Researcher: The target is an anti-sigma factor antagonist from Pseudomonadota, and the binder is a nanobody, each numbered sequentially along its chain.

Target: MNLTTETVDGKTVLRLGEPRLDAHNSGELKDFMLRLLEGGGRHLIVDLSPVSFIDSSGLGALLSGQKNAALRSGAFMLAGLQPRVHAMFELTRLHRVFEIYSTVEDALRGE

Starting design: EVQLVESGGGVVQPGGSLRLSCVASRILFKFLDYAWYRQTPGNQRDWLATIDDEGITKYADSVKGRFTVSRDNAKNTVYLQMNSLRPEDTALYYCRDEILDYWGQGTLVTVSS

Folding the sequences together gives this model.
Amino acid sequence: MNLTTETVDGKTVLRLGEPRLDAHNSGELKDFMLRLLEGGGRHLIVDLSPVSFIDSSGLGALLSGQKNAALRSGAFMLAGLQPRVHAMFELTRLHRVFEIYSTVEDALRGE
Amino acid sequence: EVQLVESGGGVVQPGGSLRLSCVASRILFKFLDYAWYRQTPGNQRDWLATIDDEGITKYADSVKGRFTVSRDNAKNTVYLQMNSLRPEDTALYYCRDEILDYWGQGTLVTVSS
Repeated sequence: MNLTTETVDGKTVLRLGEPRLDAHNSGELKDFMLRLLEGGGRHLIVDLSPVSFIDSSGLGALLSGQKNAALRSGAFMLAGLQPRVHAMFELTRLHRVFEIYSTVEDALRGE
Repeated sequence: EVQLVESGGGVVQPGGSLRLSCVASRILFKFLDYAWYRQTPGNQRDWLATIDDEGITKYADSVKGRFTVSRDNAKNTVYLQMNSLRPEDTALYYCRDEILDYWGQGTLVTVSS
């Protein structure tokens, strides 16, 4: 899957270049986030703005990233959720588990 | 909707065994962590055992070697196998979703001659 990273003010912005986060690519995302955290990244911002569809496997990968960041006393933030994707977080109650921001800029500021 | 339903409690003699079940009807079950707790009147809930999404288990010293937590992702169910039961194991037993912080209603276990 198309994954890019950028370091901004000591935080890692991970951009998903895919319209879908599902069973076909969620395992790759999970492994990539774990490698970033093992490599010393402690503050991950996942830019979901390109993503128009997510399933339970995609949600599971994001949960794994959250859990692994927390184990390392880090931060894990989501940004740019499209309305349909945000509705899935609300339906599953995962909006209560994640720090969700409207934009990557908001996540970088902690606003 | 998130609901956890415990079952399998009952009355058993010392030295006996029971298996508790906790059913969670969720599409995310296989990605969540679950734990068992117990509570006696006037006391806080005591942690007993945890099983994570990968099946890794941890136990309180008070139950290690006697209790076994397991999960069946196909049935969305967490189990607590309780062996060598003692009168001090008498309590209300709860299942908890450790990620979303939901609790079941509890199932009563009474160990009495």

How does the design sit?

Modeller: Every structure and binding outcome here is a prediction, with no measurement behind it. The binder's CDR1 lays L28 and F31 against the target's helical surface around S56, while R26 hydrogen-bonds to the target's T92. Binder residues D33 and D53 form salt bridges with the target's K67, and CDR3 meets a target loop carrying R93 and V97.

Researcher: The first trial is L100P, in CDR3, where leucine rests against the target's R93. What happens?

Modeller: It is predicted to bind far more weakly, and no reliable pose emerges. Proline restricts the backbone and lacks an amide hydrogen, which may distort the loop. The starting design remains the current lead.

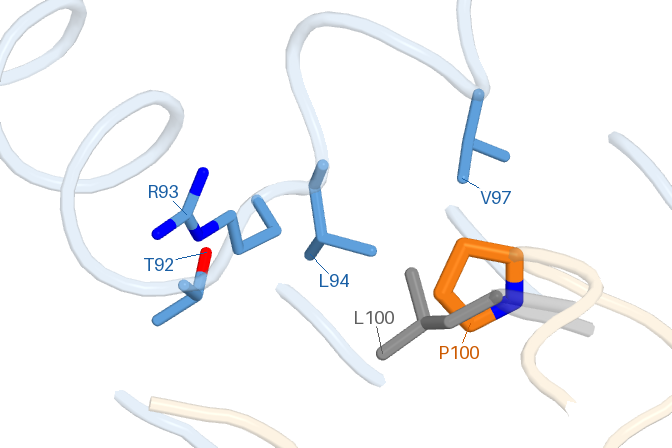
L100P is shown near target T92, R93, L94 and V97, with the old side chain gray, the new one orange and target residues blue. Only one of the repeated predictions is pictured each time, with dashes for its possible hydrogen bonds; the text goes by what most predictions agree on, which may be fewer bonds.

Researcher: What about F31L? That CDR1 ring lies on the target's S56, S57 and G60.

Modeller: Predicted binding is about the same, so F31 stays. Leucine covers S56, L59 and G60, while the binder's L28 loses touch with L59. Elsewhere, binder E54 pairs with target K30, but binder R26 nears the like-charged R93. An aromatic ring seems dispensable here.

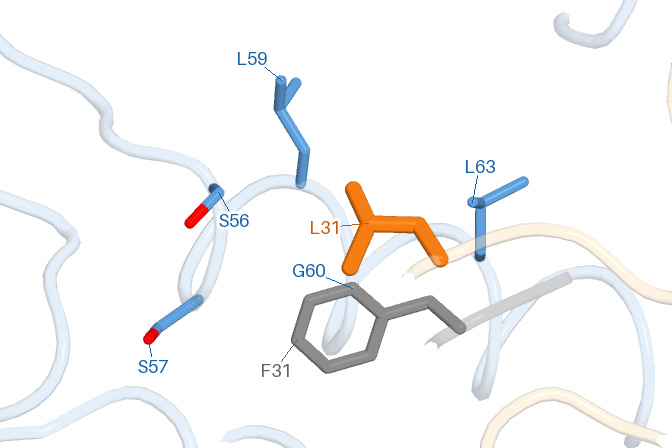
F31L is shown with target S56, S57, L59, G60 and L63.

Researcher: And L28Y? This CDR1 leucine nestles among the target's S56, L59, T92 and L94.

Modeller: The edit is predicted to bind much more weakly, with no dependable placement on the target. Tyrosine may be too bulky for that partly hydrophobic niche.

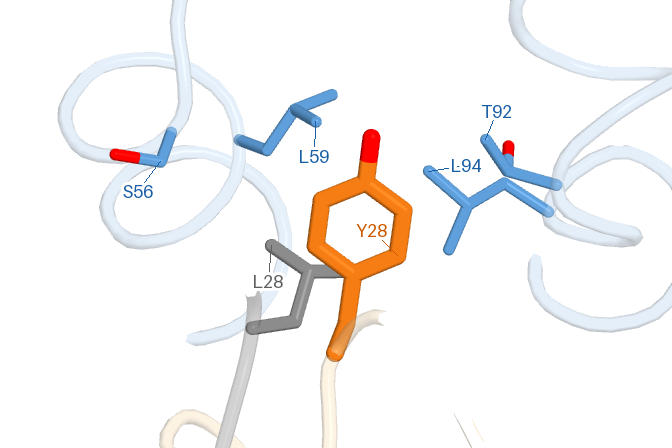
L28Y is shown with target S56, L59, T92 and L94.

Researcher: Does L28W, replacing the same leucine, behave differently?

Modeller: It too is predicted to bind far more weakly, and its pose is uncertain. Tryptophan offers ample hydrophobic surface, so shape probably matters as well. L28 stays.

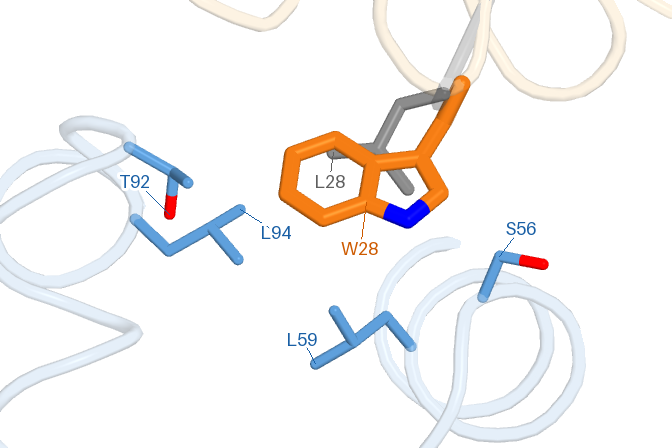
L28W is shown with target S56, L59, T92 and L94.

Researcher: R26S replaces the CDR1 arginine that hydrogen-bonds to the backbone of target T92. How does it fare?

Modeller: This design is predicted to bind more tightly and becomes the current lead. Serine makes no lasting target contact, so new contacts do not explain the gain. Perhaps holding a flexible, positive side chain near the target's R93 costs more than its hydrogen bond returns.

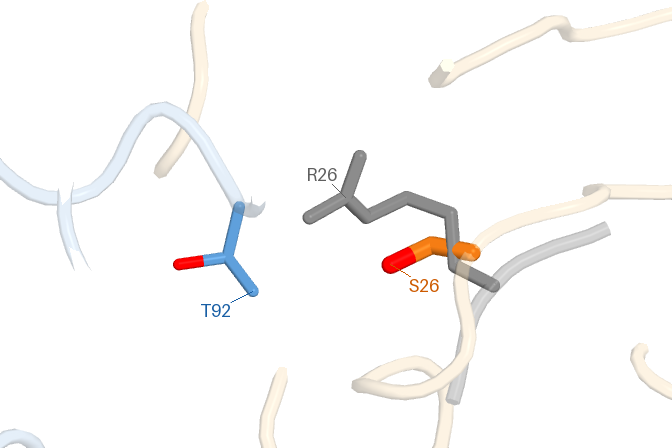
R26S is shown with target T92.

Researcher: Next is I99R, in CDR3, where isoleucine touches the target's V97.

Modeller: It is predicted to bind more tightly, and the current lead now carries R26S/I99R. Arginine lies along the target's L63 and hydrogen-bonds to both that residue's backbone and Q66. The binder's D52 also gains a salt bridge to K67, though L100 loses its packing on R93. Arginine's long stem and polar tip probably suit this mixed surface.

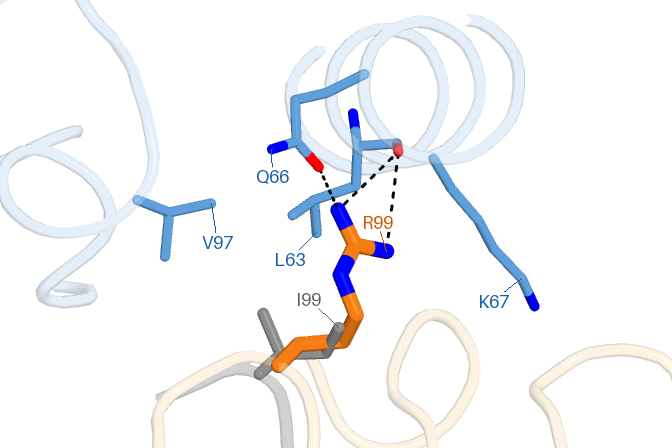
I99R is shown with target L63, Q66, K67 and V97.

Researcher: What does L32E do? That CDR1 leucine only grazes the target's L63.

Modeller: The design is predicted to bind far more weakly. Glutamate also just brushes L63, and the binder's R99 loses its hydrogen bond to that backbone. Leucine may help organize neighboring binder residues, and it stays.

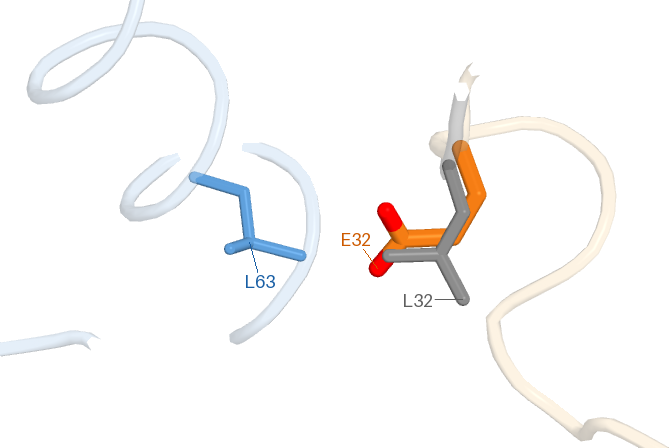
L32E is shown with target L63.

Researcher: Take R99L, replacing the arginine that engages the target's L63 and Q66.

Modeller: Compared with the current lead, it is predicted to bind much more weakly. Leucine settles on V97, as isoleucine does, and the binder's Y102 loses a hydrogen bond to target R96. Hydrophobic packing apparently cannot replace arginine's hydrogen bonds, so R99 stays.

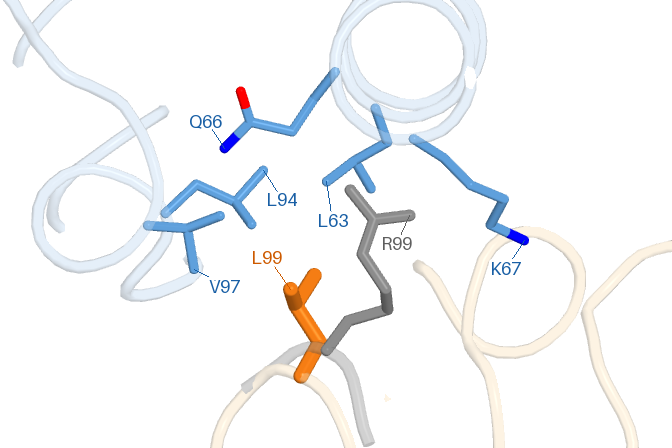
R99L is shown with target L63, Q66, K67, L94 and V97.

Researcher: How about F31H, changing the ring over the target's S56, S57 and G60?

Modeller: Little changes in predicted binding, and F31 is retained. Histidine packs against G60 and hydrogen-bonds to the S56 backbone, perhaps trading some nonpolar contact for a polar one of similar worth.

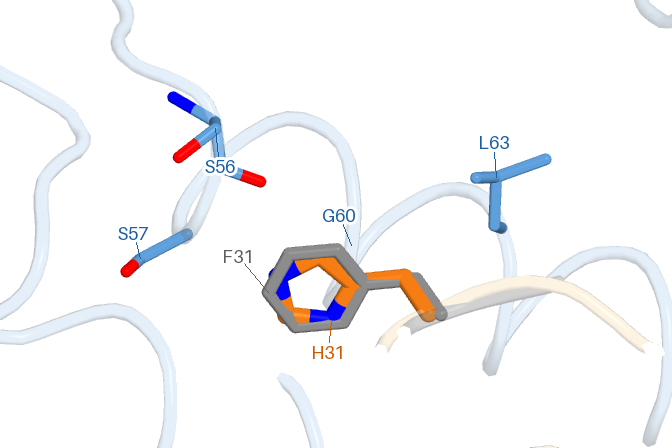
F31H is shown with target S56, S57, G60 and L63.

Researcher: E54N is in CDR2. In the current lead, that glutamate forms a salt bridge with the target's K30.

Modeller: Binding is predicted to stay about level, so the edit is not adopted. Asparagine finds no stable partner, and the binder's D52 loses its bridge to K67. These pairs may contribute little, as is common when water competes for exposed charges.

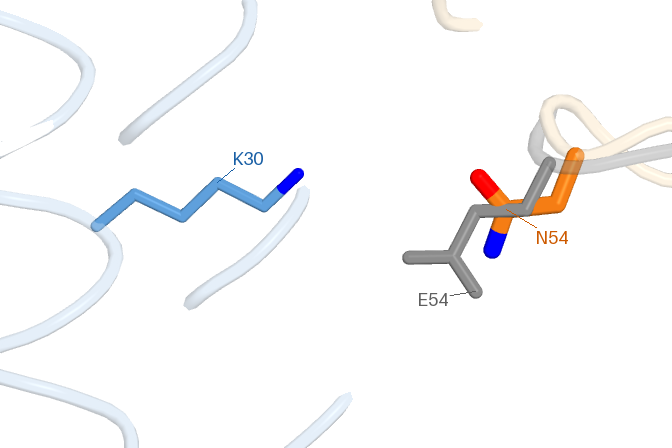
E54N is shown with target K30.

Researcher: What of L100R? The leucine now only skims the target's T92, R93, L94, R96 and V97.

Modeller: This one is predicted to bind far more tightly, making R26S/I99R/L100R the current lead. Arginine hydrogen-bonds to the T92 backbone and packs against R93, L94 and V97. Its length probably lets it fit along the loop and reach a backbone carbonyl, despite the positive charges nearby.

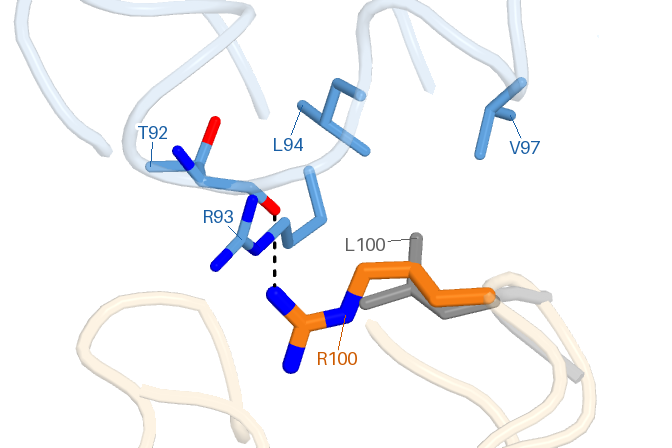
L100R is shown with target T92, R93, L94 and V97.

Researcher: L28Q puts an amide where leucine contacts the target's S56, L59, T92 and L94. What follows?

Modeller: It is predicted to bind much more weakly. Glutamine keeps only L59, and the binder's V2 and I27 lose contact with R93 and T92, respectively. Binder D101 gains a backbone hydrogen bond to R93 and a salt bridge to R96, apparently without compensating. Taken with the aromatic edits, this suggests the niche needs both leucine's shape and its nonpolar character.

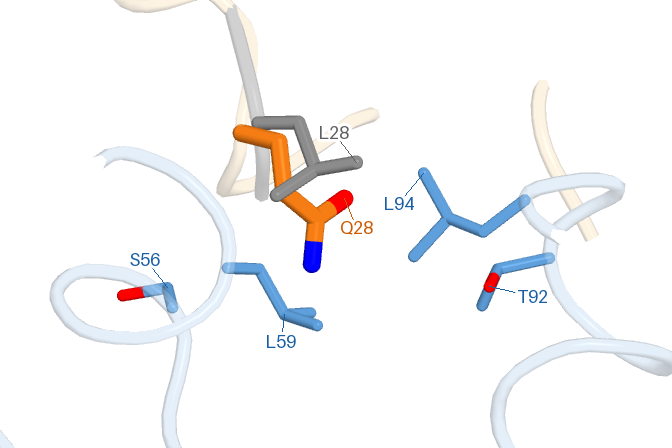
L28Q is shown with target S56, L59, T92 and L94.

Researcher: And L32N, at the leucine with only a glancing contact to target L63?

Modeller: Again the design is predicted to bind far more weakly. Asparagine has no persistent target contact, which hardly explains so large a drop. Since it is neutral, charge alone is unlikely to be the trouble at this position.

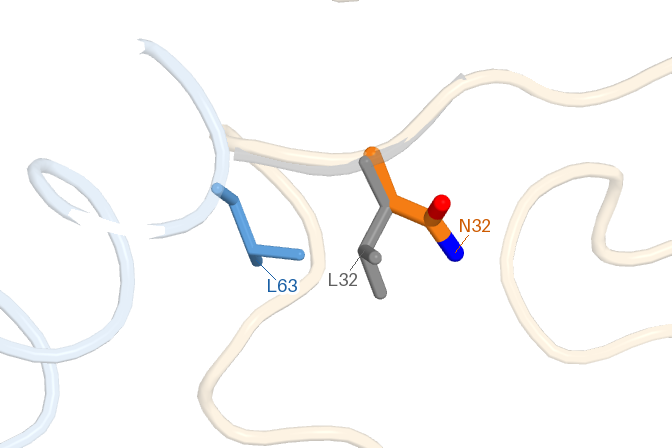
L32N is shown with target L63.

Researcher: R100V replaces the arginine bonded to the target's T92 and lying against R93, L94 and V97.

Modeller: With valine, it is predicted to bind more weakly. Only the R93 contact survives, probably because valine is short and its side chain cannot hydrogen-bond. R100 stays.

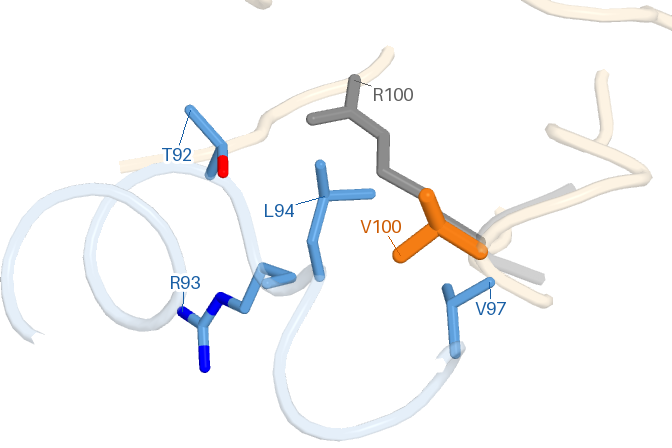
R100V is shown with target T92, R93, L94 and V97.

Researcher: What does R99L do with R100 present? R99 still engages the target's L63 and Q66.

Modeller: Here too it is predicted to bind far more weakly. Leucine now rests on K67, both hydrogen bonds disappear, and binder D52 loses its bridge to K67. The neighboring arginine does not seem to cover for the loss.

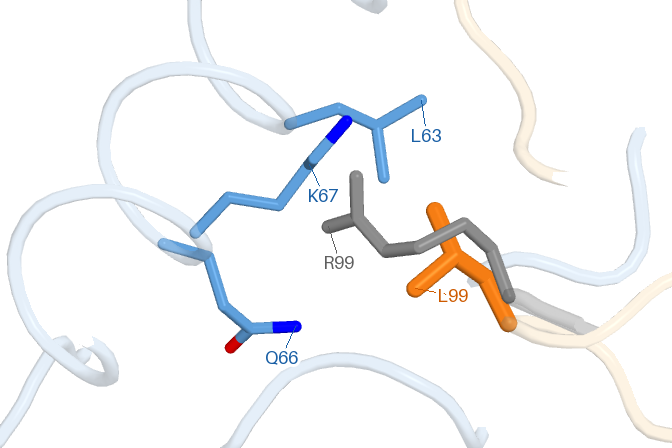
R99L is shown with target L63, Q66 and K67.

Researcher: Consider L32D, again replacing the leucine that brushes target L63.

Modeller: This design is predicted to bind much more weakly. Aspartate scarcely meets L63. The binder's R100 and D101 gain backbone hydrogen bonds to R93, but V2 loses its packing there, and I27 and L28 lose T92. All the polar replacements fare poorly, suggesting that L32 supports the shape of CDR1.

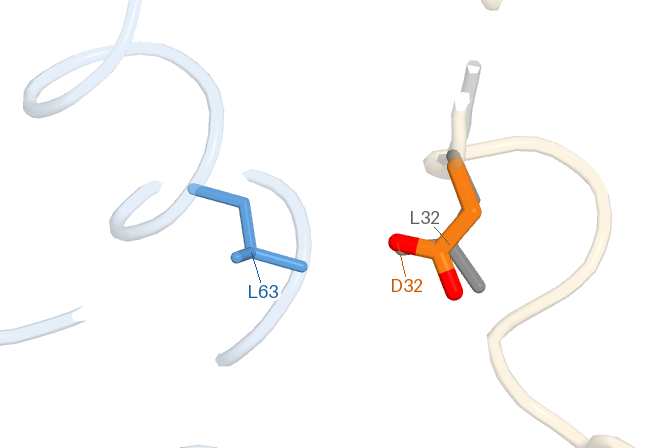
L32D is shown with target L63.

Researcher: F31Y adds a hydroxyl to the ring covering the target's S56, S57 and G60.

Modeller: Predicted binding is essentially unchanged, and F31 stays. Tyrosine covers the same residues, so the hydroxyl appears to be tolerated without adding much.

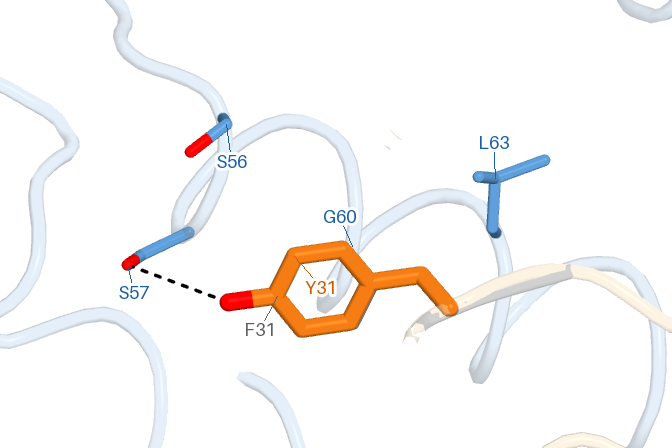
F31Y is shown with target S56, S57, G60 and L63.

Researcher: And F31H on that same patch, now with R100 in the binder?

Modeller: It is predicted to bind about as tightly as the current lead and is not kept. Histidine again touches G60 and hydrogen-bonds to the S56 backbone. The small target residues here probably leave room for varied side chains.

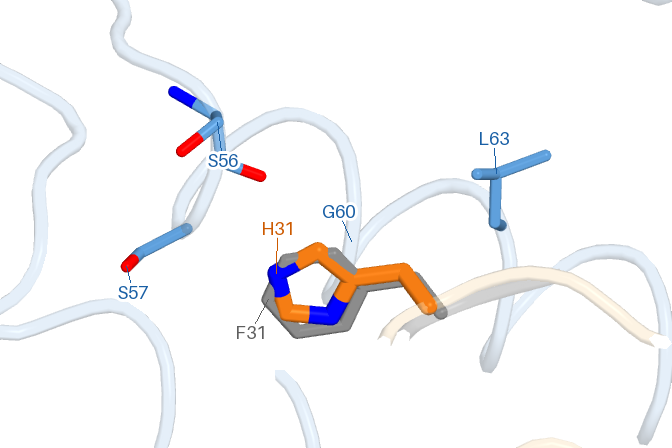
F31H is shown with target S56, S57, G60 and L63.

Researcher: Which design comes out best overall?

Modeller: R26S/I99R/L100R, which has a confidently modelled interface and is predicted to bind far more tightly than the start.

Final design: EVQLVESGGGVVQPGGSLRLSCVASSILFKFLDYAWYRQTPGNQRDWLATIDDEGITKYADSVKGRFTVSRDNAKNTVYLQMNSLRPEDTALYYCRDERRDYWGQGTLVTVSS

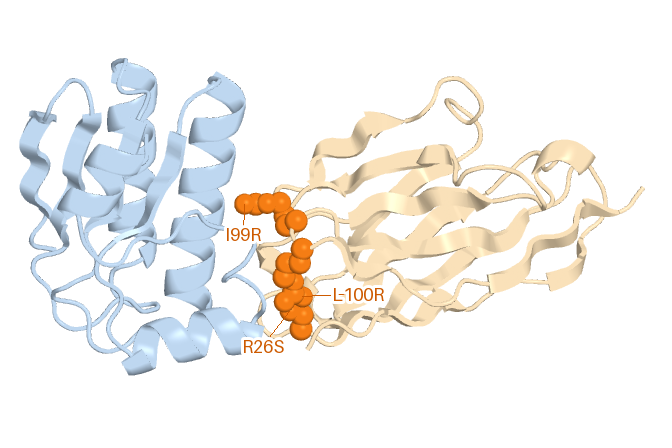
The final complex shows the target in pale blue and the binder in pale orange, with side chains that differ from the start as orange spheres.

Researcher: So what does this target want from a binder?

Modeller: The predictions favor leucine at binder position 28, fitted among the target's S56, L59, T92 and L94. They favor arginines at 99 and 100, combining packing with hydrogen bonds: R99 to the target's L63 and Q66, and R100 to T92. Leucine is preferred at 32 despite its slight contact, and serine over arginine at 26. Binder D33, D52 and D53 pair with target K67, though no edit tests them directly. Position 31 accepts phenylalanine, leucine, histidine or tyrosine, and 54 does not need its charge. The predictions argue against large aromatics or glutamine at 28, polar or acidic residues at 32, shorter aliphatic side chains at 99 and 100, and proline at 100.